The surface that the binder covered was built from several helices and their neighboring loops, with acidic and basic side chains lying among a few nonpolar ones. It belonged to a retrotransposon gag domain-containing protein from the gambiae species complex, and the binder was a nanobody of 123 residues. All structures and binding effects described here were computed rather than measured.

Target sequence: MPNIRFTAPAPTHQQQQQQQSDEEDASFSSSKDGLLTKLYQENQDMKAKIAELEGMIGQAKPFDATHVKALVQPFSGDDLMDIHTWLAKLEDTFRVLKVGKTEQLVAACGLLTGNAEVFRRITTLKDYDDFRTKLVEEFRYNKLTDETIVKELRKHTLKDNNVHRYVLEMIERASGYAIAEIDLVDIIVDGLKDNSRNVVMLYGAKTIQELKVLLPRYKKRRINLASQ

Starting nanobody: QLQLVESGGGLVQPGGSLRLSCEASGFPVSLSNMGWYRQAPGKQRELVAFINYDGDLTYADSVKGRFTISRDNAKNTVYLQMNSLRPEDTAIYYCAKSRNPSFPYRLELIQYWGKGTPVTVSS

Here is the predicted structure of the unmutated complex.
Amino acid sequence: MPNIRFTAPAPTHQQQQQQQSDEEDASFSSSKDGLLTKLYQENQDMKAKIAELEGMIGQAKPFDATHVKALVQPFSGDDLMDIHTWLAKLEDTFRVLKVGKTEQLVAACGLLTGNAEVFRRITTLKDYDDFRTKLVEEFRYNKLTDETIVKELRKHTLKDNNVHRYVLEMIERASGYAIAEIDLVDIIVDGLKDNSRNVVMLYGAKTIQELKVLLPRYKKRRINLASQ
Amino acid sequence: QLQLVESGGGLVQPGGSLRLSCEASGFPVSLSNMGWYRQAPGKQRELVAFINYDGDLTYADSVKGRFTISRDNAKNTVYLQMNSLRPEDTAIYYCAKSRNPSFPYRLELIQYWGKGTPVTVSS
Repeated sequence: MPNIRFTAPAPTHQQQQQQQSDEEDASFSSSKDGLLTKLYQENQDMKAKIAELEGMIGQAKPFDATHVKALVQPFSGDDLMDIHTWLAKLEDTFRVLKVGKTEQLVAACGLLTGNAEVFRRITTLKDYDDFRTKLVEEFRYNKLTDETIVKELRKHTLKDNNVHRYVLEMIERASGYAIAEIDLVDIIVDGLKDNSRNVVMLYGAKTIQELKVLLPRYKKRRINLASQ
Repeated sequence: QLQLVESGGGLVQPGGSLRLSCEASGFPVSLSNMGWYRQAPGKQRELVAFINYDGDLTYADSVKGRFTISRDNAKNTVYLQMNSLRPEDTAIYYCAKSRNPSFPYRLELIQYWGKGTPVTVSS
């Protein structure tokens, strides 16, 4: 057990103390001077380390909400997105990106649109926890019923030739609602507004993944239909 | 557990009327594509009447003007009103849920069939 005096004074390896006459007296005097010198040096080393760390903090880049906006869709409070589902996605993103508490409020407010944006403008928000509480209180009753969600989903149909974007948009709009996957597939296919035989292959899919597997062949056949 | 329970079949004289009912459970009729099909002995199952989720109606030519499909969303039930019945309307009538709104004649797109209710039109 070496002289672990760092631990003990921190606590003390001053405790090794056998057979010590004149050597101990000189060692004790030298130990006091050595200890004071060591404490002074440790204090200076800590100050230098603190200055180094403060310099590294001062070089930190400003928070940029672009990364959060790339991962979390806006919340309007007047569409299909459930507030609890949206907050869960937002907070998971904050955890993954390690967004600081102050930056969380700024990022969250920047994602509000529609009714939620108006609410933000008329509401004092102190921090993210306050944001969360007040948004839940205001929007917890905006969730659409199952019948209403299906009607709203069916309003969004393919408008151009971008089948892939349309399918992704439908998946996004359905996010947060308990819709059977086969029903969502059927709603998506219905919204293609394709009454030709080409669409029949898509009704073989019972899951979104199966639908995605069939889409490339469908898209080729749909291009031929549209050029007519 | 999707279920379709047909009722209202039976024996009727030519020129008579019947109303078939199909009570659905496990899904809302108002959001679904629903149809009545029939199968006479020795024949293939054929479309009779169809109502898609938008409310668009399709009838087989042989029943146009005599049969009416409708639904009652509060009871989650689809009806087939059959008037001016003829002996050739004799068949087992099936309620069905289809996956598609546009191809009622494509029986391979039927997701679920009821067990059927027999209708006999004879003197």

Numbering ran sequentially along each chain, with no antibody scheme, and every residue cited above 123 belonged to the target. The nanobody initially met it through Leu31 in CDR1, Tyr53 in CDR2, and a CDR3 stretch from Arg99 to Phe103 together with Arg106 and Leu109. Each variant was made from, and compared with, the best design so far, called the template.

The first variant carried L31I in CDR1, where the leucine rested against the target's Glu147 and Val150. With this substitution, predicted engagement with the target was greatly enhanced, and the variant became the template. Ile31 kept both contacts, reached Lys151 and made a backbone hydrogen bond to Arg154. Elsewhere, the binder's Ser30 gained a hydrogen bond to Glu147, and its Leu109 met Tyr203. Isoleucine branches closer to the backbone than leucine, a shape that probably fitted this helical surface better.

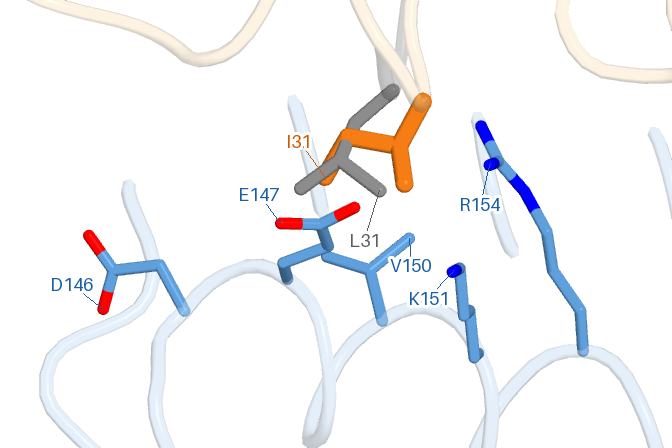
L31I beside the target's Glu147, Val150, Lys151 and Arg154, with the old side chain gray, the new one orange and target residues blue. Throughout, dashed lines are the polar contacts of just the one model drawn; some don't hold up in repeat predictions, and the text doesn't count them.

N100W changed a CDR3 asparagine that lay against the target's Tyr203. Predicted binding dropped steeply. The nanobody could no longer be placed reliably on the target, so there were no new contacts to interpret. A large, mostly nonpolar indole may have been a poor replacement for a compact polar amide.

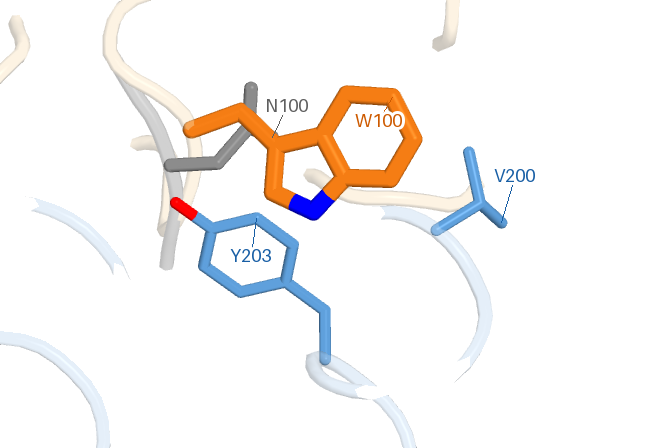
N100W with the target's Val200 and Tyr203.

N100V put valine at the same position beside Tyr203. This substitution weakened binding in the model. Val100 still touched the tyrosine, and the binder gained an Asp54 salt bridge to Lys193 and a Phe103 contact with Ser196. However, its Arg99, Arg106 and Leu109 lost their packing against Asp186, Val200 and Tyr203, respectively. The branched, nonpolar side chain seemed to have shifted how CDR3 sat.

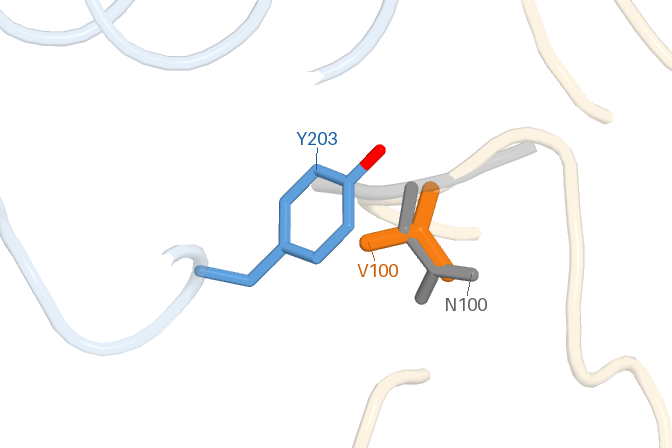
N100V next to the target's Tyr203.

In CDR1, S30R replaced the serine that hydrogen-bonded to the target's Glu147. Once the binder took on this substitution, its predicted engagement was severely impaired, and no dependable bound arrangement emerged. Arginine can pair with glutamate, but here it may have been too long to stand in for serine, or been repelled by the target's nearby Lys151.

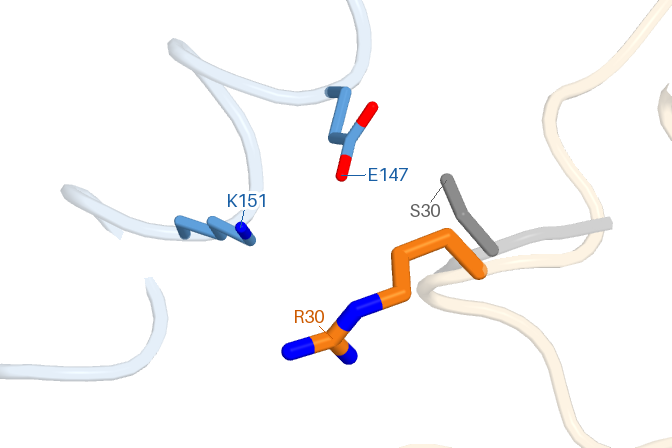
S30R with the target's Glu147 and Lys151.

The next variant combined I31D with K97H. Ile31 contacted the target's Glu147, Val150, Lys151 and Arg154, while Lys97 in CDR3 formed a salt bridge with Asp183. Computed binding fell sharply, and the nanobody's position became uncertain. Aspartate plausibly removed nonpolar packing while bringing negative charge toward Glu147, and a mostly neutral histidine would be a weaker partner for Asp183. This variant could not separate the two effects.

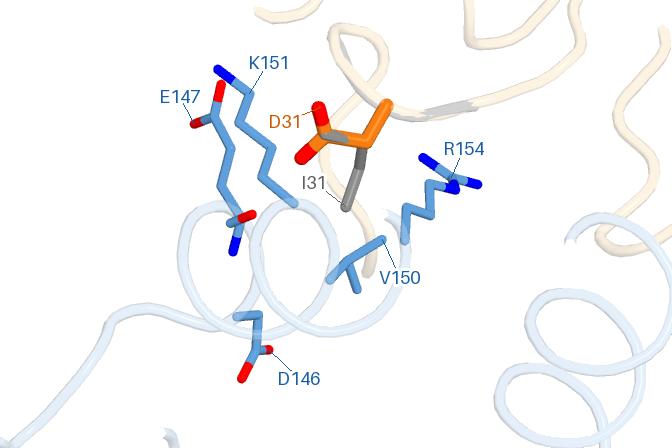
I31D, laid onto the earlier design's pose, among the target's Glu147, Val150, Lys151 and Arg154.

N100L exchanged the asparagine against the target's Tyr203 for leucine. It was predicted to weaken binding greatly, and the model settled on no trustworthy complex. Leucine resembles asparagine in outline but cannot make side-chain hydrogen bonds. Taken with tryptophan and valine, it suggested that polarity mattered at this position, and that larger nonpolar groups cost more.

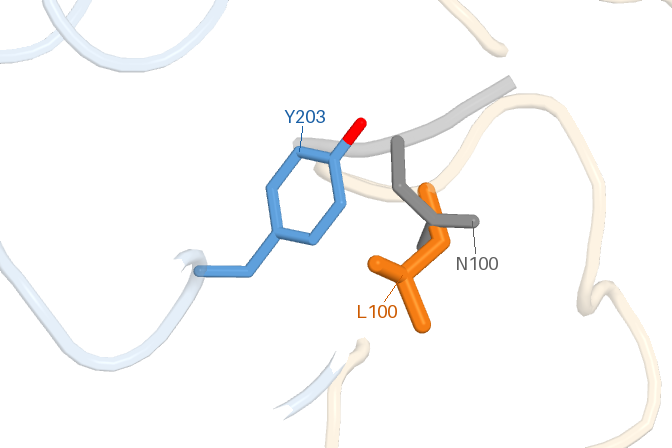
N100L beside the target's Tyr203.

Y53F removed the hydroxyl from a CDR2 tyrosine that, in this template, leaned on the target's Arg154. With phenylalanine there, engagement was expected to be impaired. The ring still met Arg154 and also touched Asp190, so the contacts did not explain the loss. The hydroxyl may simply have suited these charged surroundings better than a bare ring edge.

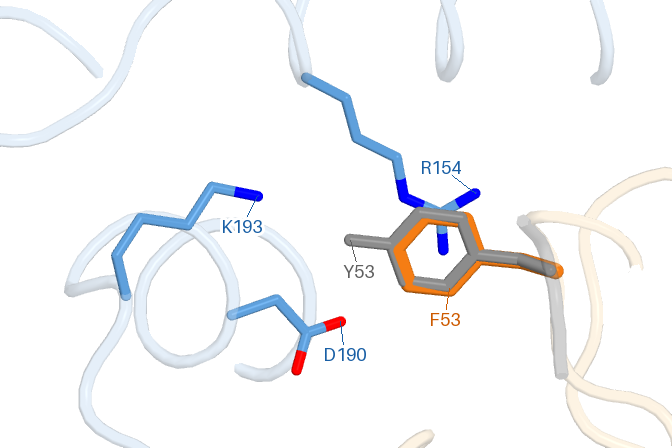
Y53F with the target's Arg154, Asp190 and Lys193.

R99F altered a CDR3 arginine that lay against the target's Ile182, Asp186 and Tyr203, formed a salt bridge with Asp186, and hydrogen-bonded to the backbone of Tyr203 and Ala205. Modelled binding dropped a long way, with no reliable placement of the nanobody. Phenylalanine offered a surface for packing but neither charge nor hydrogen-bond donors, which probably left the arginine's polar partners unsatisfied.

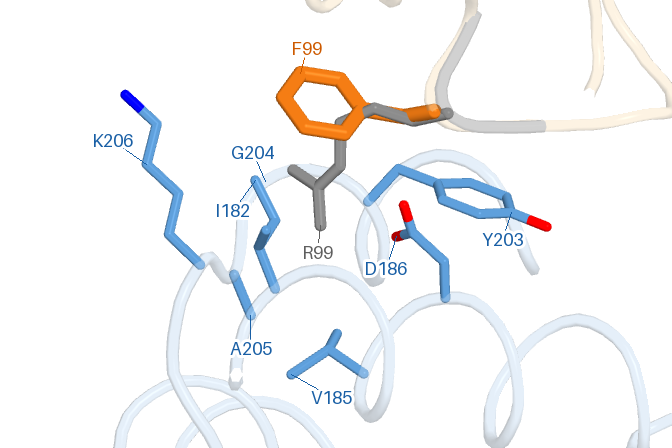
R99F, laid onto the earlier design's pose, with the target's Ile182, Asp186, Tyr203 and Ala205.

Further along CDR3, R106L replaced an arginine that touched the target's Val200 and sat close to its Arg197. The substitution strengthened predicted binding and joined L31I in the template. Leu106 packed against both Val200 and Arg197, and the binder's Phe103 also reached Arg197. The likely reason was relief of repulsion between positive charges, which let nonpolar groups use the hydrocarbon stem of the target's arginine as a packing surface.

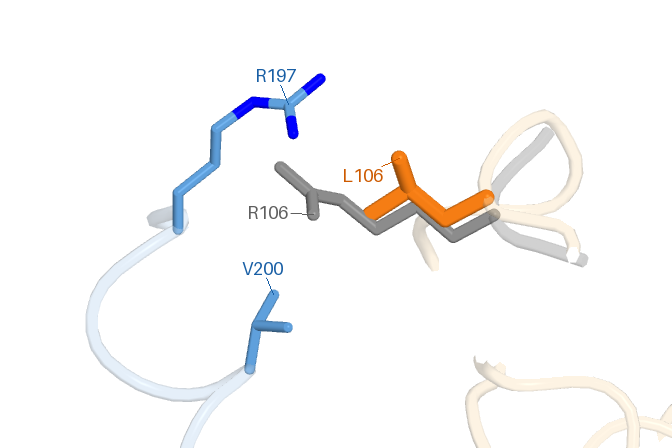
R106L beside the target's Arg197 and Val200.

K97R changed a CDR3 lysine that only grazed the target's Asp183 in the new template. With arginine in its place, predicted engagement was preserved at about the same level, and the template kept its lysine. Arg97 did form a salt bridge with Asp183. Such a pair can yield little net benefit, since both partners give up water and freedom of movement to make it.

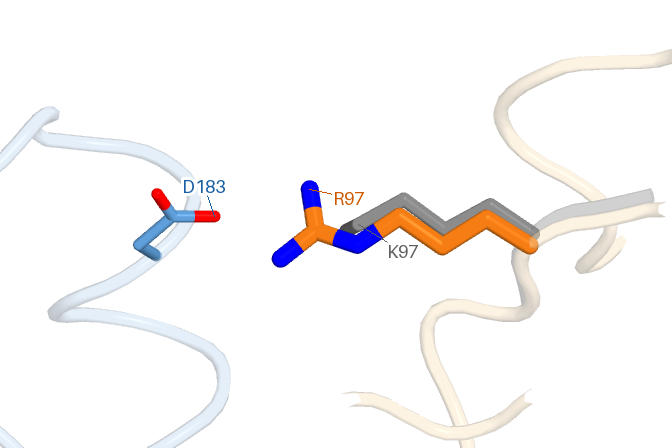
K97R next to the target's Asp183.

D54E and N100S were introduced together. Asp54 in CDR2 had no consistent contact with the target, whereas Asn100 lay against Tyr203 and hydrogen-bonded to it. Given the pair, predicted binding rose, and both substitutions entered the template. Glu54 formed a salt bridge with Lys193, and Ser100 stayed against Tyr203. The binder also gained a hydrogen bond from Ser102 to Asn195 and a contact from Phe103 to Val199. Glutamate's longer reach, serine's small polar side chain, or both could have helped, as neither was tested alone.

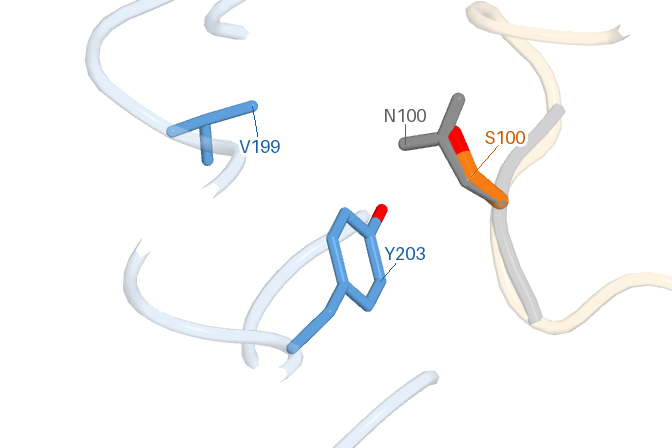
N100S with the target's Val199 and Tyr203.

P101R replaced a CDR3 proline resting on the target's Asp190. It weakened computed binding. Arg101 nevertheless hydrogen-bonded with Asp190 and Asn195 and packed against Asp190 and Lys193, while the binder's Pro28, Asn33 and Tyr53 picked up contacts of their own. Bringing a positive charge close to Lys193, and giving up proline's restraint on the loop, may have outweighed those additions.

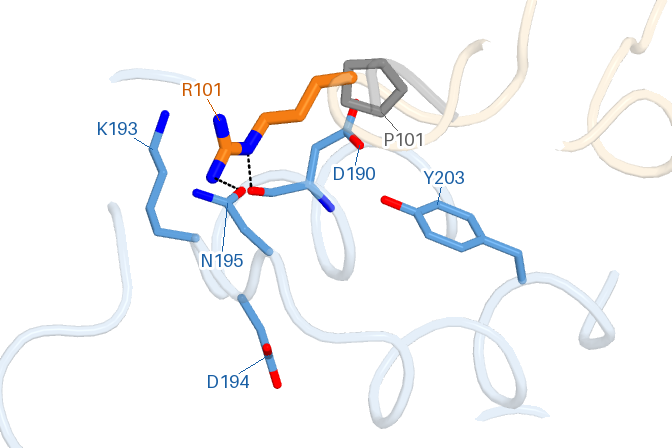
P101R among the target's Asp190, Lys193 and Asn195.

I31K put lysine where the CDR1 isoleucine sat against the target's Glu147, Val150 and Lys151, its backbone bonded to Arg154. When the binder took on this change, its modelled engagement was badly impaired. Lys31 merely brushed Glu147 and Arg154, and the neighboring Ser30 lost its hydrogen bond to Glu147. In keeping with the aspartate-containing variant, this site appeared to favor nonpolar fit over a charge of either sign.

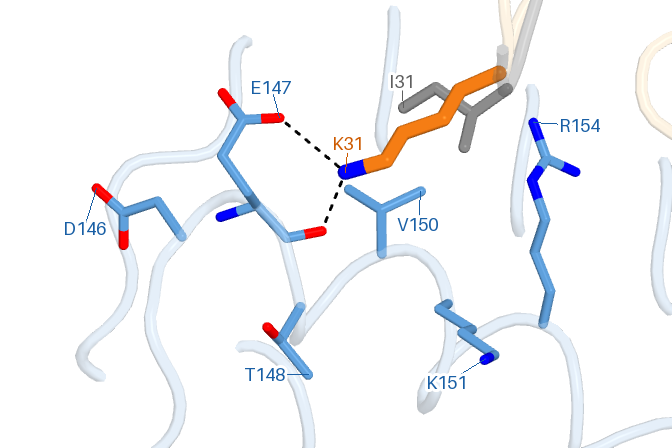
I31K with the target's Glu147, Val150, Lys151 and Arg154.

S102R changed the CDR3 serine that hydrogen-bonded to the target's Asn195. Predicted binding stayed roughly level, so the substitution was not carried forward. Arg102 kept that bond, packed against Asn195 and added a salt bridge to Asp190, which also gained a hydrogen bond from the binder's Tyr53. The new charge lay near Lys193, however, and repulsion may have offset the gains.

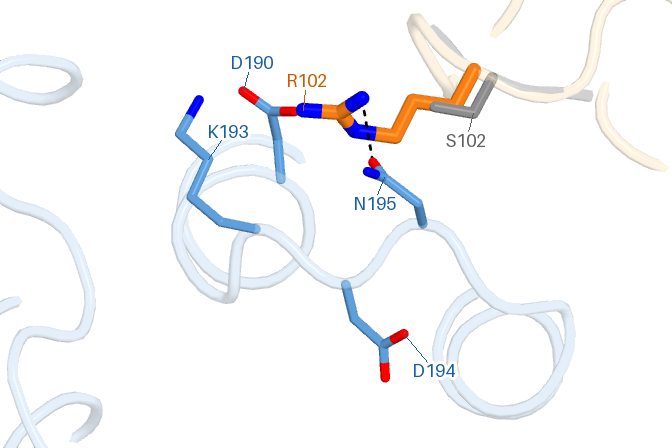
S102R beside the target's Asp190, Lys193 and Asn195.

Another variant paired Y53E with R99Q. Tyr53 now lay against the target's Arg154 and Asp190, and Arg99 retained its packing, its salt bridge to Asp186 and its bonds to the target backbone. Together the substitutions greatly weakened predicted binding and left the bound geometry unresolved. Glutamate removed a ring and probably put negative charge near Asp190, while glutamine lacked arginine's charge and reach. Either or both could have been responsible.

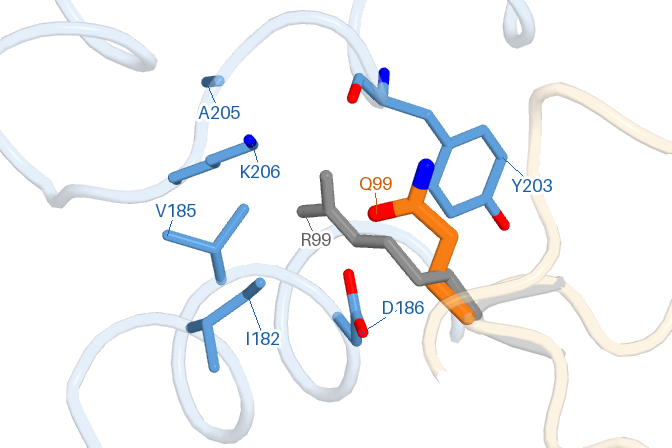
R99Q, laid onto the earlier design's pose, with the target's Ile182, Asp186, Tyr203 and Ala205.

R99T changed only that arginine, with its contacts to the target's Ile182, Asp186, Tyr203 and Ala205. With threonine there, engagement was predicted to be heavily impaired. Thr99 made just glancing contact with Asp186, Asp190 and Tyr203, and the binder's Leu109 came away from Tyr203. Since neither an aromatic ring nor a short polar group had served, the site seemed to need arginine's combination of length, charge and hydrogen-bond donors.

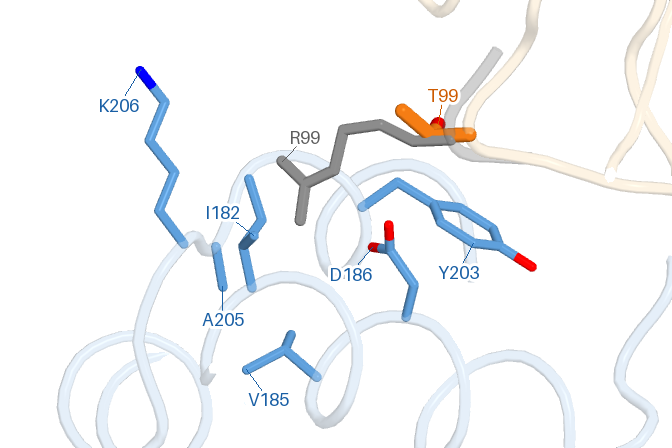
R99T among the target's Ile182, Asp186, Tyr203 and Ala205.

S102K placed lysine at the CDR3 serine bonded to the target's Asn195. Computed binding held about steady, and the template was unchanged. Lys102 maintained the hydrogen bond and also lay against Asn195. Serine, arginine and lysine all made this bond, which may explain why they fared alike.

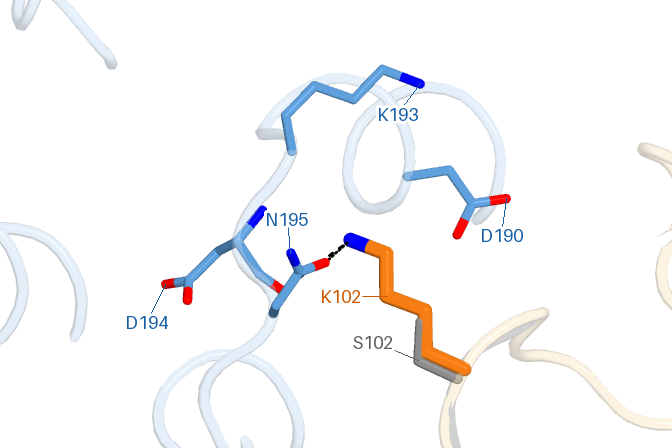
S102K with the target's Asp190, Lys193 and Asn195.

The best design overall carried L31I, D54E, N100S and R106L. It ranked far above the starting nanobody in predicted binding, and its interface was modelled with confidence.

Final nanobody: QLQLVESGGGLVQPGGSLRLSCEASGFPVSISNMGWYRQAPGKQRELVAFINYEGDLTYADSVKGRFTISRDNAKNTVYLQMNSLRPEDTAIYYCAKSRSPSFPYLLELIQYWGKGTPVTVSS

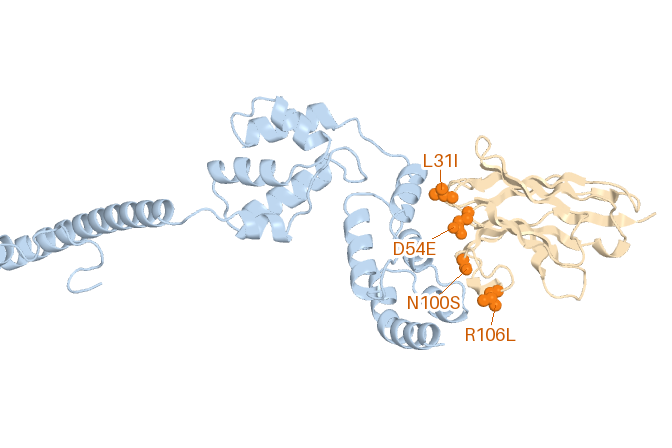
The whole final complex, with the target pale blue, the binder pale orange and the side chains that differ from the start as orange spheres.

Taken together, the predictions favored a binder anchored by Arg99, which paired with the target's Asp186 and bonded to the backbone of Tyr203 and Ala205, and by Ile31, which fitted against Glu147, Val150 and Lys151. Around these anchors they favored serine at 30 to bond with Glu147, tyrosine at 53 against Arg154, and proline at 101 against Asp190. The target's patch around Arg197 and Val200 was well served by nonpolar Phe103 and Leu106, with Leu109 resting on nearby Tyr203. A glutamate at 54 reaching Lys193 and a small polar serine at 100 were favored as a pair.

The predictions left some freedom at binder position 97, where lysine and arginine were comparable, and at 102, where each residue tried bonded to Asn195. They argued against replacing Arg99, placing a charge at 31, putting bulky or nonpolar side chains at 100, and having arginine at 30, 101 or 106, each near a positive residue of the target. On this surface, suitable shape and compatible neighboring charges were better guides to predicted binding than added contacts alone.